# Fitting a minibinder to a conjugal transfer protein

A leucine set in a helix, with one cysteine beside it and another a turn away, marks the binding site on this conjugal transfer protein from Gammaproteobacteria. The design facing it is a 77-residue minibinder that makes contact mainly through its first and third helices. None of the binders here has been made or assayed, so all structures and binding effects are predictions.

Target sequence: MKKSLLFALMVGMLPLTANAASEDECSIWLCLPTGFPSGCEGAKSAFKDRVKHLKSPLPGFIGCATQTNEHASEMTYQEGAAAKMPDGSYIDGTRCNHYWDAPNDKWRWEPHGCIGTYYYIDTYEDGNLYGDRYYYQY

Starting binder: SDEERIRKMKIKLRKMLEYLRRKVEENPDLSEEQKRYFRREIRRLERMWRRYVREDDPRVLRALVRAILQVMRELAQ

Computed backbone of the complex, before any changes:
């Protein structure tokens, strides 16, 4: 094993705070499931910044609760896509696709009538759904 | 609307505080002294939550979110 590679890995892991999430980033865990009410502006800005830079939408919960033991609260999340409909509802589990349907000589939107692709986040507390599904676009 | 988001936050924060109380009481690794500490901290959070419910003040919400995160960090250690 090369000394320079080992040294670089140790330096990269020990002195940097790259694995530490900010207070605003950690607040996403509490603010996102309710849609970021007034008082959650820092969390909302941190969320938008993470999405813009193609980071995970929430920081790892361990990074928000330091060195956790096996009895600590376990918060997780799931993501998916959704097709937004004109009435403001969503069809979960699919994108809003627009394509030319050559056999029928027309443009199609699938699901029919959809107006855009959104993404959603569900948050979980010890495996139980914690908050409301949160929809957003990049 | 912000009013609807605030209402949802009130409900979810109450549930989070109930969850934290449960995690404190059910944690086999906490001594009775540690449980007393966390009970006091959770009561402080509950007072802040009641103020938020009463006042809808976003400054109170900001402080409460920060305080909950700190208790969660302490409990995780």
């Amino acid at each position: 094993m090369k000394k320079s590679l080992l040294f670089a890995l140790m330096v990269g892991m020990l002195p940097l705070t790259a694995n530490a999430a900010s207070e605003d980033e950690c607040s996403i865990w509490l603010c996102l499931p309710t849609g970021f009410p007034s008082g959650c502006e820092g969390a909302k800005s941190a969320f938008k910044d993470r999405v813009k830079h193609l980071k995970s939408p929430l920081p790892g919960f361990i990074g928000c609760a330091t060195q956790t033991n096996e009895h600590a609260s376990e918060m997780t999340y799931q993501e998916g896509a959704a097709a937004k409909m004109p009435d403001g509802s969503y069809i979960d589990g699919t994108r809003c696709n627009h394509y030319w349907d050559a056999p029928n000589d027309k443009w199609r939107w699938e699901p029919h009538g959809c107006i855009g692709t959104y993404y959603y986040i569900d948050t979980y507390e010890d495996g139980n759904l914690y908050g409301d599904r949160y929809y957003y676009q990049y | 609307s912000d009013e609807e988001r605030i209402r949802k936050m009130k409900i979810k924060l109450r549930k989070m505080l109930e969850y934290l109380r449960r995690k404190v009481e059910e944690n086999p690794d906490l001594s009775e002294e540690q449980k007393r500490y966390f009970r006091r901290e959770i009561r402080r959070l509950e007072r802040m939550w009641r103020r938020y419910v009463r006042e809808d003040d976003p400054r109170v919400l900001r402080a409460l979110v920060r305080a909950i995160l700190q208790v969660m960090r302490e409990l995780a250690q």

That leucine is the target's L30. Each candidate below alters the binder and is compared with the reference, meaning the best design up to that point.

## 1. What does L69A do in helix 3?

L69A is predicted to impair binding and is not kept. The binder's leucine rests against target C26, S27 and L30, whereas the alanine version cannot be placed reliably on the target. A methyl group is probably too small to cover this patch.

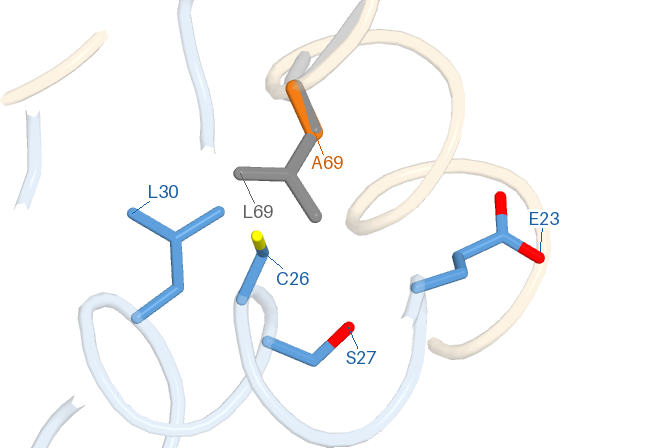
L69A overlaid on the reference pose near target E23, C26, S27 and L30, with the old side chain gray, the new one orange and target residues blue. Dashes in these pictures mark polar contacts in a single prediction; only those that persist from model to model count as bonds in the text.

## 2. How does D2T fare at the start of helix 1?

Predicted affinity is lower with D2T, so the aspartate stays. It hydrogen bonds to both the backbone and the side chain of target S38. Threonine may lack the reach or charge to do the same, but its modelled complex is too uncertain to show this.

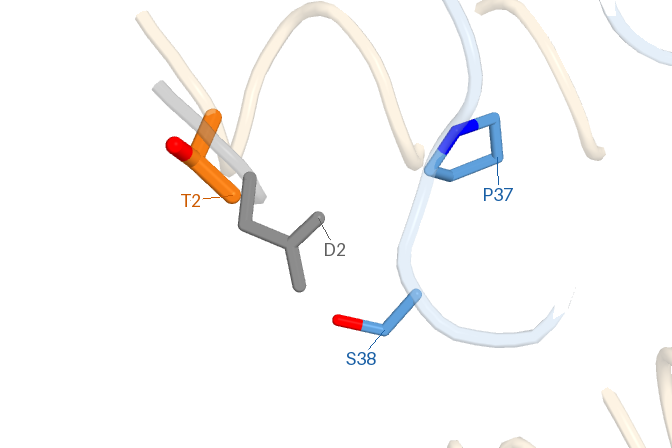
D2T overlaid on the reference pose beside target P37 and S38.

## 3. What follows from Y19K in helix 1?

Y19K is predicted to improve binding greatly, and this candidate becomes the reference. The tyrosine hydrogen bonds to target S73 and D126 and leans on E125. Lysine still touches E125 but forms a salt bridge with D126, suggesting that this acidic pair welcomes more positive charge. Elsewhere, binder K23 gains contact with target S73, and binder L61 with target P37.

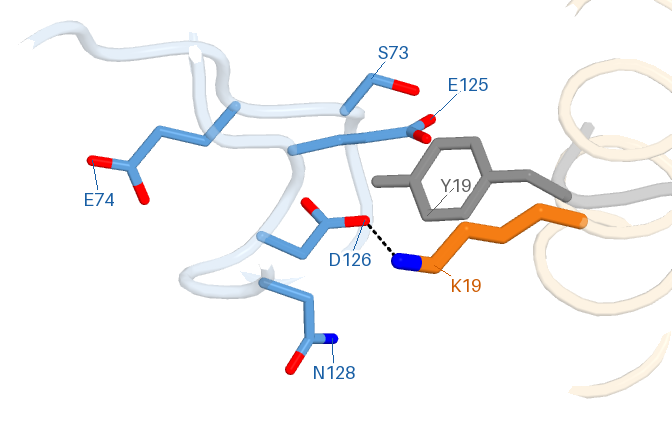
Y19K among target S73, E125 and D126.

## 4. Does R62Q in helix 3 make a difference?

Predicted affinity is about the same with R62Q, and the reference stands. Arginine and glutamine alike only graze target G39, so the charge appears to contribute little in this pose.

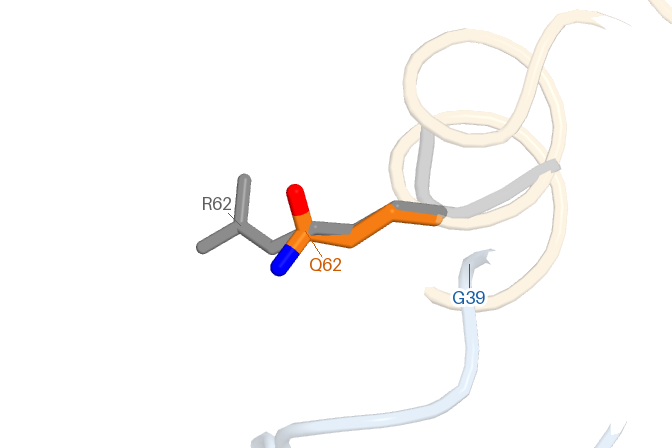
R62Q next to target G39.

## 5. What about A76S, near the end of helix 3?

A76S leaves predicted binding essentially unchanged and is not adopted. The alanine brushes the target loop between A65 and A72. Serine hydrogen bonds to the backbone of target A65 and meets T66, but a bond at the rim may merely replace one to water.

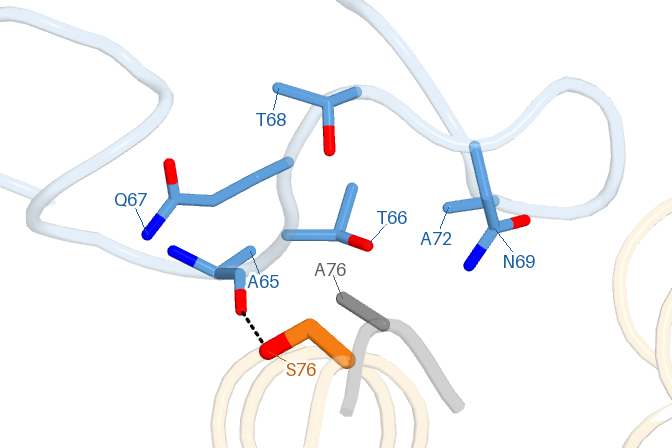
A76S beside the target loop that includes A65, T66 and A72.

## 6. How does L69M compare in helix 3?

L69M lowers predicted affinity, so leucine is retained. Methionine holds on to target L30 but loses the leucine's contacts with C26 and S27, although binder V65 now reaches target C31. Taken with the alanine result, this suggests that leucine's branched shape matters as well as its hydrophobicity.

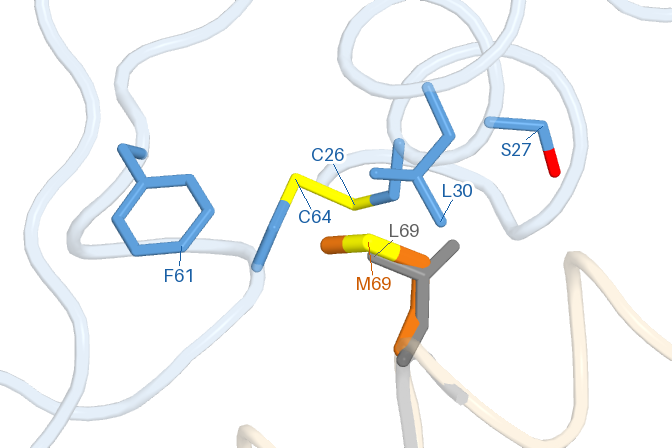
L69M with target C26, S27, L30, F61 and C64.

## 7. What is the effect of K12N in helix 1?

Predicted affinity is higher with K12N, which is carried forward. The lysine lies against target T34, Y130 and G131. Asparagine keeps the T34 and Y130 contacts and adds a backbone hydrogen bond with Y130, while binder L69 loses touch with target S27. The shorter residue may let helix 1 settle more snugly against these loops.

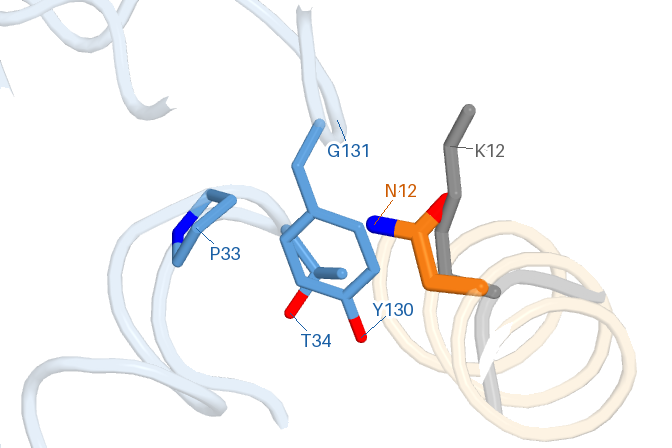
K12N near target P33, T34, Y130 and G131.

## 8. What happens with D2E in helix 1?

D2E has no clear effect on predicted binding, and aspartate remains. Glutamate makes the same hydrogen bonds to target S38. Binder M16 shifts from target L30 to E125, and binder L69 regains target S27. Given the threonine result, the carboxylate seems to matter more than its exact reach.

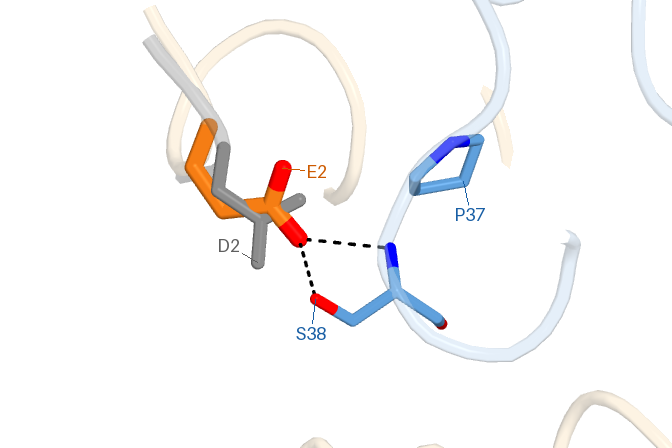
D2E beside target P37 and S38.

## 9. How do D2S, K23Y, L61S and R62D fare together?

The combination is predicted to impair binding severely and is dropped. In the reference, binder D2 hydrogen bonds to target S38, and binder K23 forms a salt bridge with target D126. On helix 3, L61 covers target P37 and G39, while R62 scarcely reaches G39. The candidate has no dependable bound arrangement, and the loss cannot be assigned to any single change.

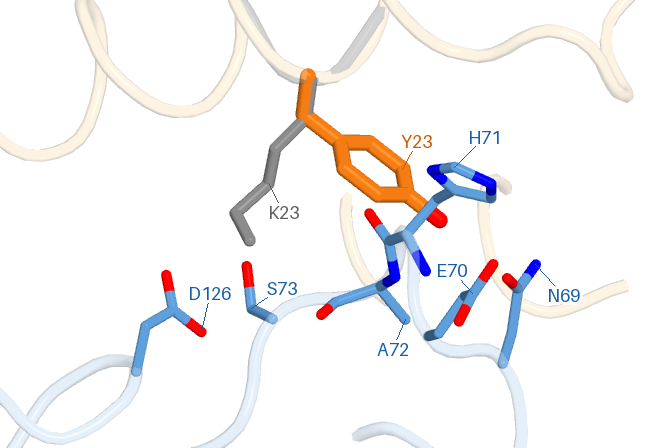
K23Y overlaid on the reference pose near target H71, A72, S73 and D126.

## 10. What comes of combining K8L, L61T, L69A and R73Y?

Predicted affinity is far lower, and none of these changes is kept. They remove the charges behind the salt bridges from binder K8 to target D132 and from binder R73 to target E23. They also shrink the leucines that cover target P37 and L30. The resulting complex is too uncertain to interpret. L69A is unfavorable alone, but each change's share here is unknown.

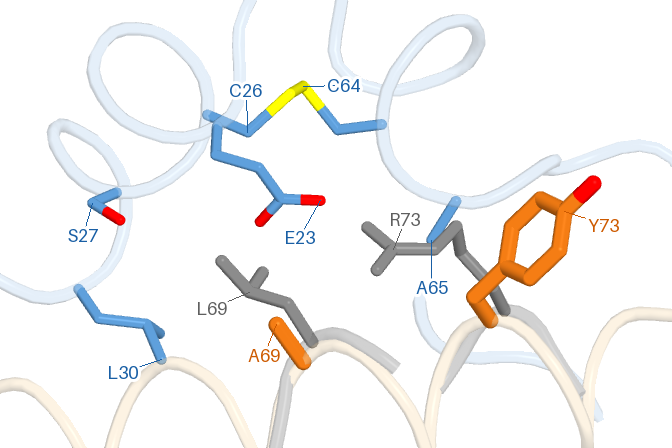
R73Y and L69A overlaid on the reference pose near target E23, C26, L30 and C64.

## 11. Does R62K in helix 3 matter?

With R62K, predicted affinity stays roughly level, so the reference is unchanged. Lysine skims target G39 just as arginine and glutamine do, which again points to a tolerant position.

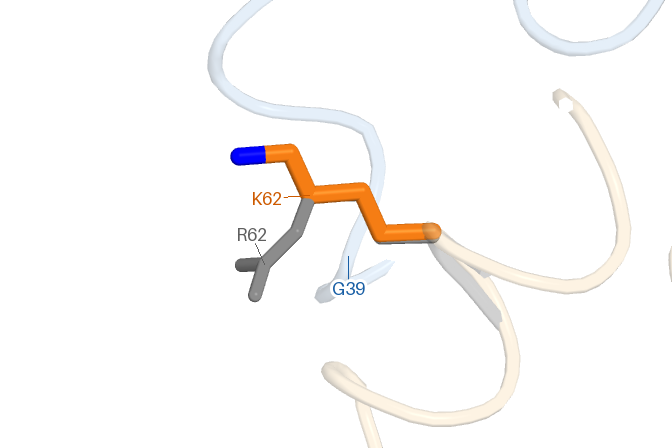
R62K next to target G39.

## 12. What do K19Y, K23T, L61D and A76S do as a set?

Together they are predicted to impair binding sharply, and they are discarded. In helix 1, K19 gives up salt bridges to target E125 and D126 for a tyrosine that contacts F61, S73 and E125. T23 loses the lysine's bridge to target D126. In helix 3, D61 abandons target P37 and G39, and S76 no longer rests on target T66.

Binder R22 picks up a salt bridge with target E125, among other shifts. Lost charge pairing and lost hydrophobic cover are both plausible causes, and this candidate cannot separate them.

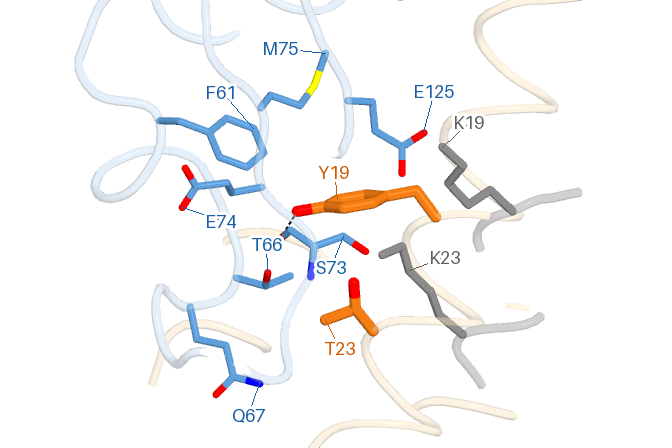
K19Y and K23T with target F61, S73, M75 and E125.

## 13. Where do M16K, K19Y, D56S and R62K lead?

This set is predicted to improve binding and becomes the reference. In helix 1, M16 touches target L30, M75 and Y130, whereas K16 keeps Y130 and forms a salt bridge with E125. Y19 trades the lysine's bridges to target E125 and D126 for contact with both and with S73, plus a hydrogen bond to D126. Loop position 56 has no lasting contact before or after, and position 62 remains marginal.

Binder K23 also gains a hydrogen bond to the backbone of target E70, while binder R73 loses its bond to target C64. K16 may take over the charge pairing of K19, making tyrosine suitable again, though no candidate isolates that effect.

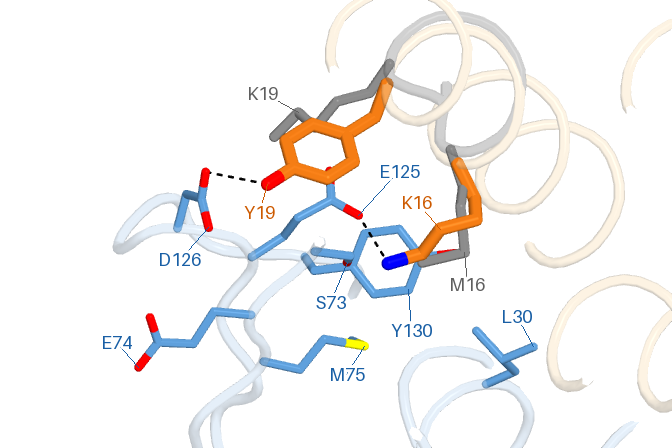
K19Y and M16K among target L30, S73, E125, D126 and Y130.

## 14. What is the result of K8Y, K16I, R66A and L75M?

Predicted affinity is much lower, so the reference holds. Y8 still touches target T34, I16 meets L30 and Y130, and A66 stays against E23, but their predecessors' salt bridges to target D132, E125 and E23 are gone. M75 loses the leucine's faint contact with target A72, and hydrogen bonds from binder N12 and K23 also disappear. Stripping positive charge from both contacting helices is a likely cause, with no one change singled out.

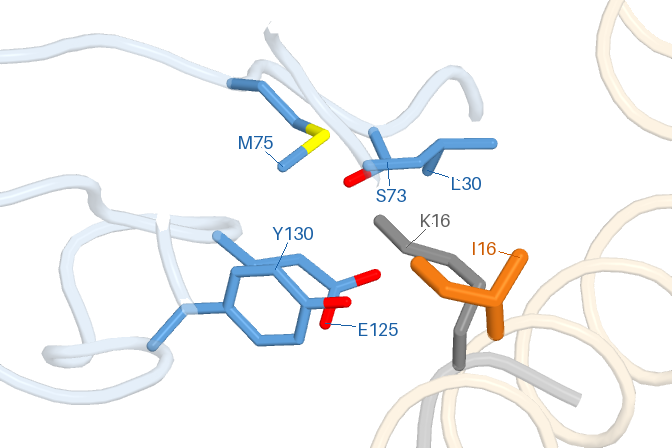
K16I near target L30, M75, E125 and Y130.

## 15. How does M9H play out in helix 1?

M9H is predicted to impair binding heavily and is rejected. Methionine nestles among target C31, T34 and P37. Histidine keeps T34 and P37 and adds a hydrogen bond to T34, but it loses C31, and binder K8 slips off target T34. A rigid, polar ring seems a poor substitute for a flexible, nonpolar chain here.

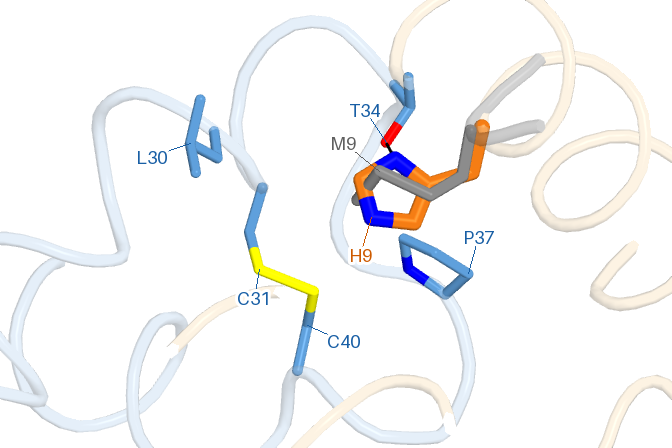
M9H with target L30, C31, T34, P37 and C40.

## 16. What does I68W do in helix 3?

With I68W, predicted affinity falls steeply, and isoleucine stays. Both residues touch target L30, but with tryptophan, binder L69 loses that contact and binder K16 gains it. Binder N12 also loses its backbone hydrogen bond with target Y130, and binder Y19 parts from target S73. The bulky ring probably pushes the surrounding interface out of place.

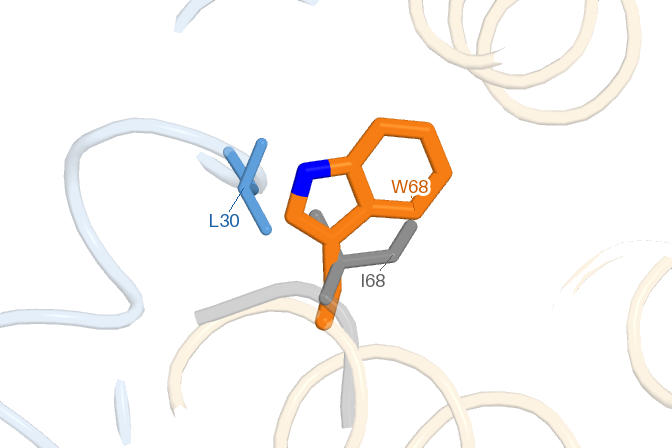
I68W against target L30.

## Which design comes out ahead?

Candidate 13 is the best overall, with far higher predicted affinity than the starting binder and a confidently modelled interface. It carries K12N, M16K, D56S and R62K, and position 19 is back to its original tyrosine.

Final binder: SDEERIRKMKINLRKKLEYLRRKVEENPDLSEEQKRYFRREIRRLERMWRRYVRESDPRVLKALVRAILQVMRELAQ

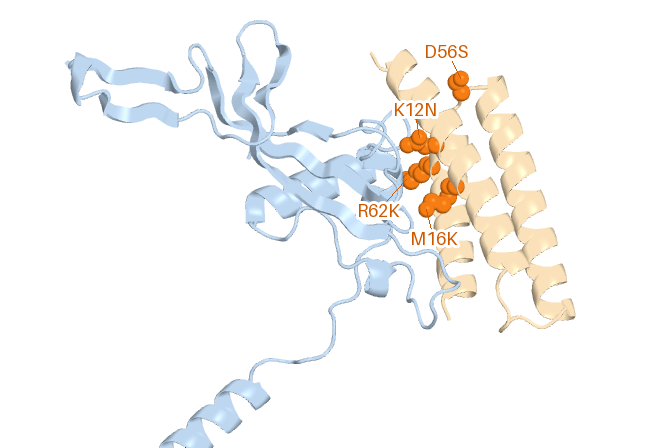
The whole final complex, with the target pale blue, the binder pale orange and the side chains that differ from the start as orange spheres.

## What does this target want from a binder?

The predictions favor closely fitted nonpolar side chains around target L30, C31 and P37: methionine at binder position 9, isoleucine at 68 and leucine at 69. At the edges they favor a carboxylate at position 2 for target S38, and asparagine at 12 for target Y130.

They also favor a lysine facing target E125, supplied from binder position 19 or, in the best design, from 16 with tyrosine at 19. Binder K8, K23 and R66 pair with target D132, D126 and E23 and appear worth keeping, as does binder L61, although that evidence comes only from grouped changes. Positions 62 and 76 tolerate the single changes tried.

The predictions argue against histidine at 9, tryptophan at 68, alanine or methionine at 69, threonine at 2, and removing several salt bridges at once.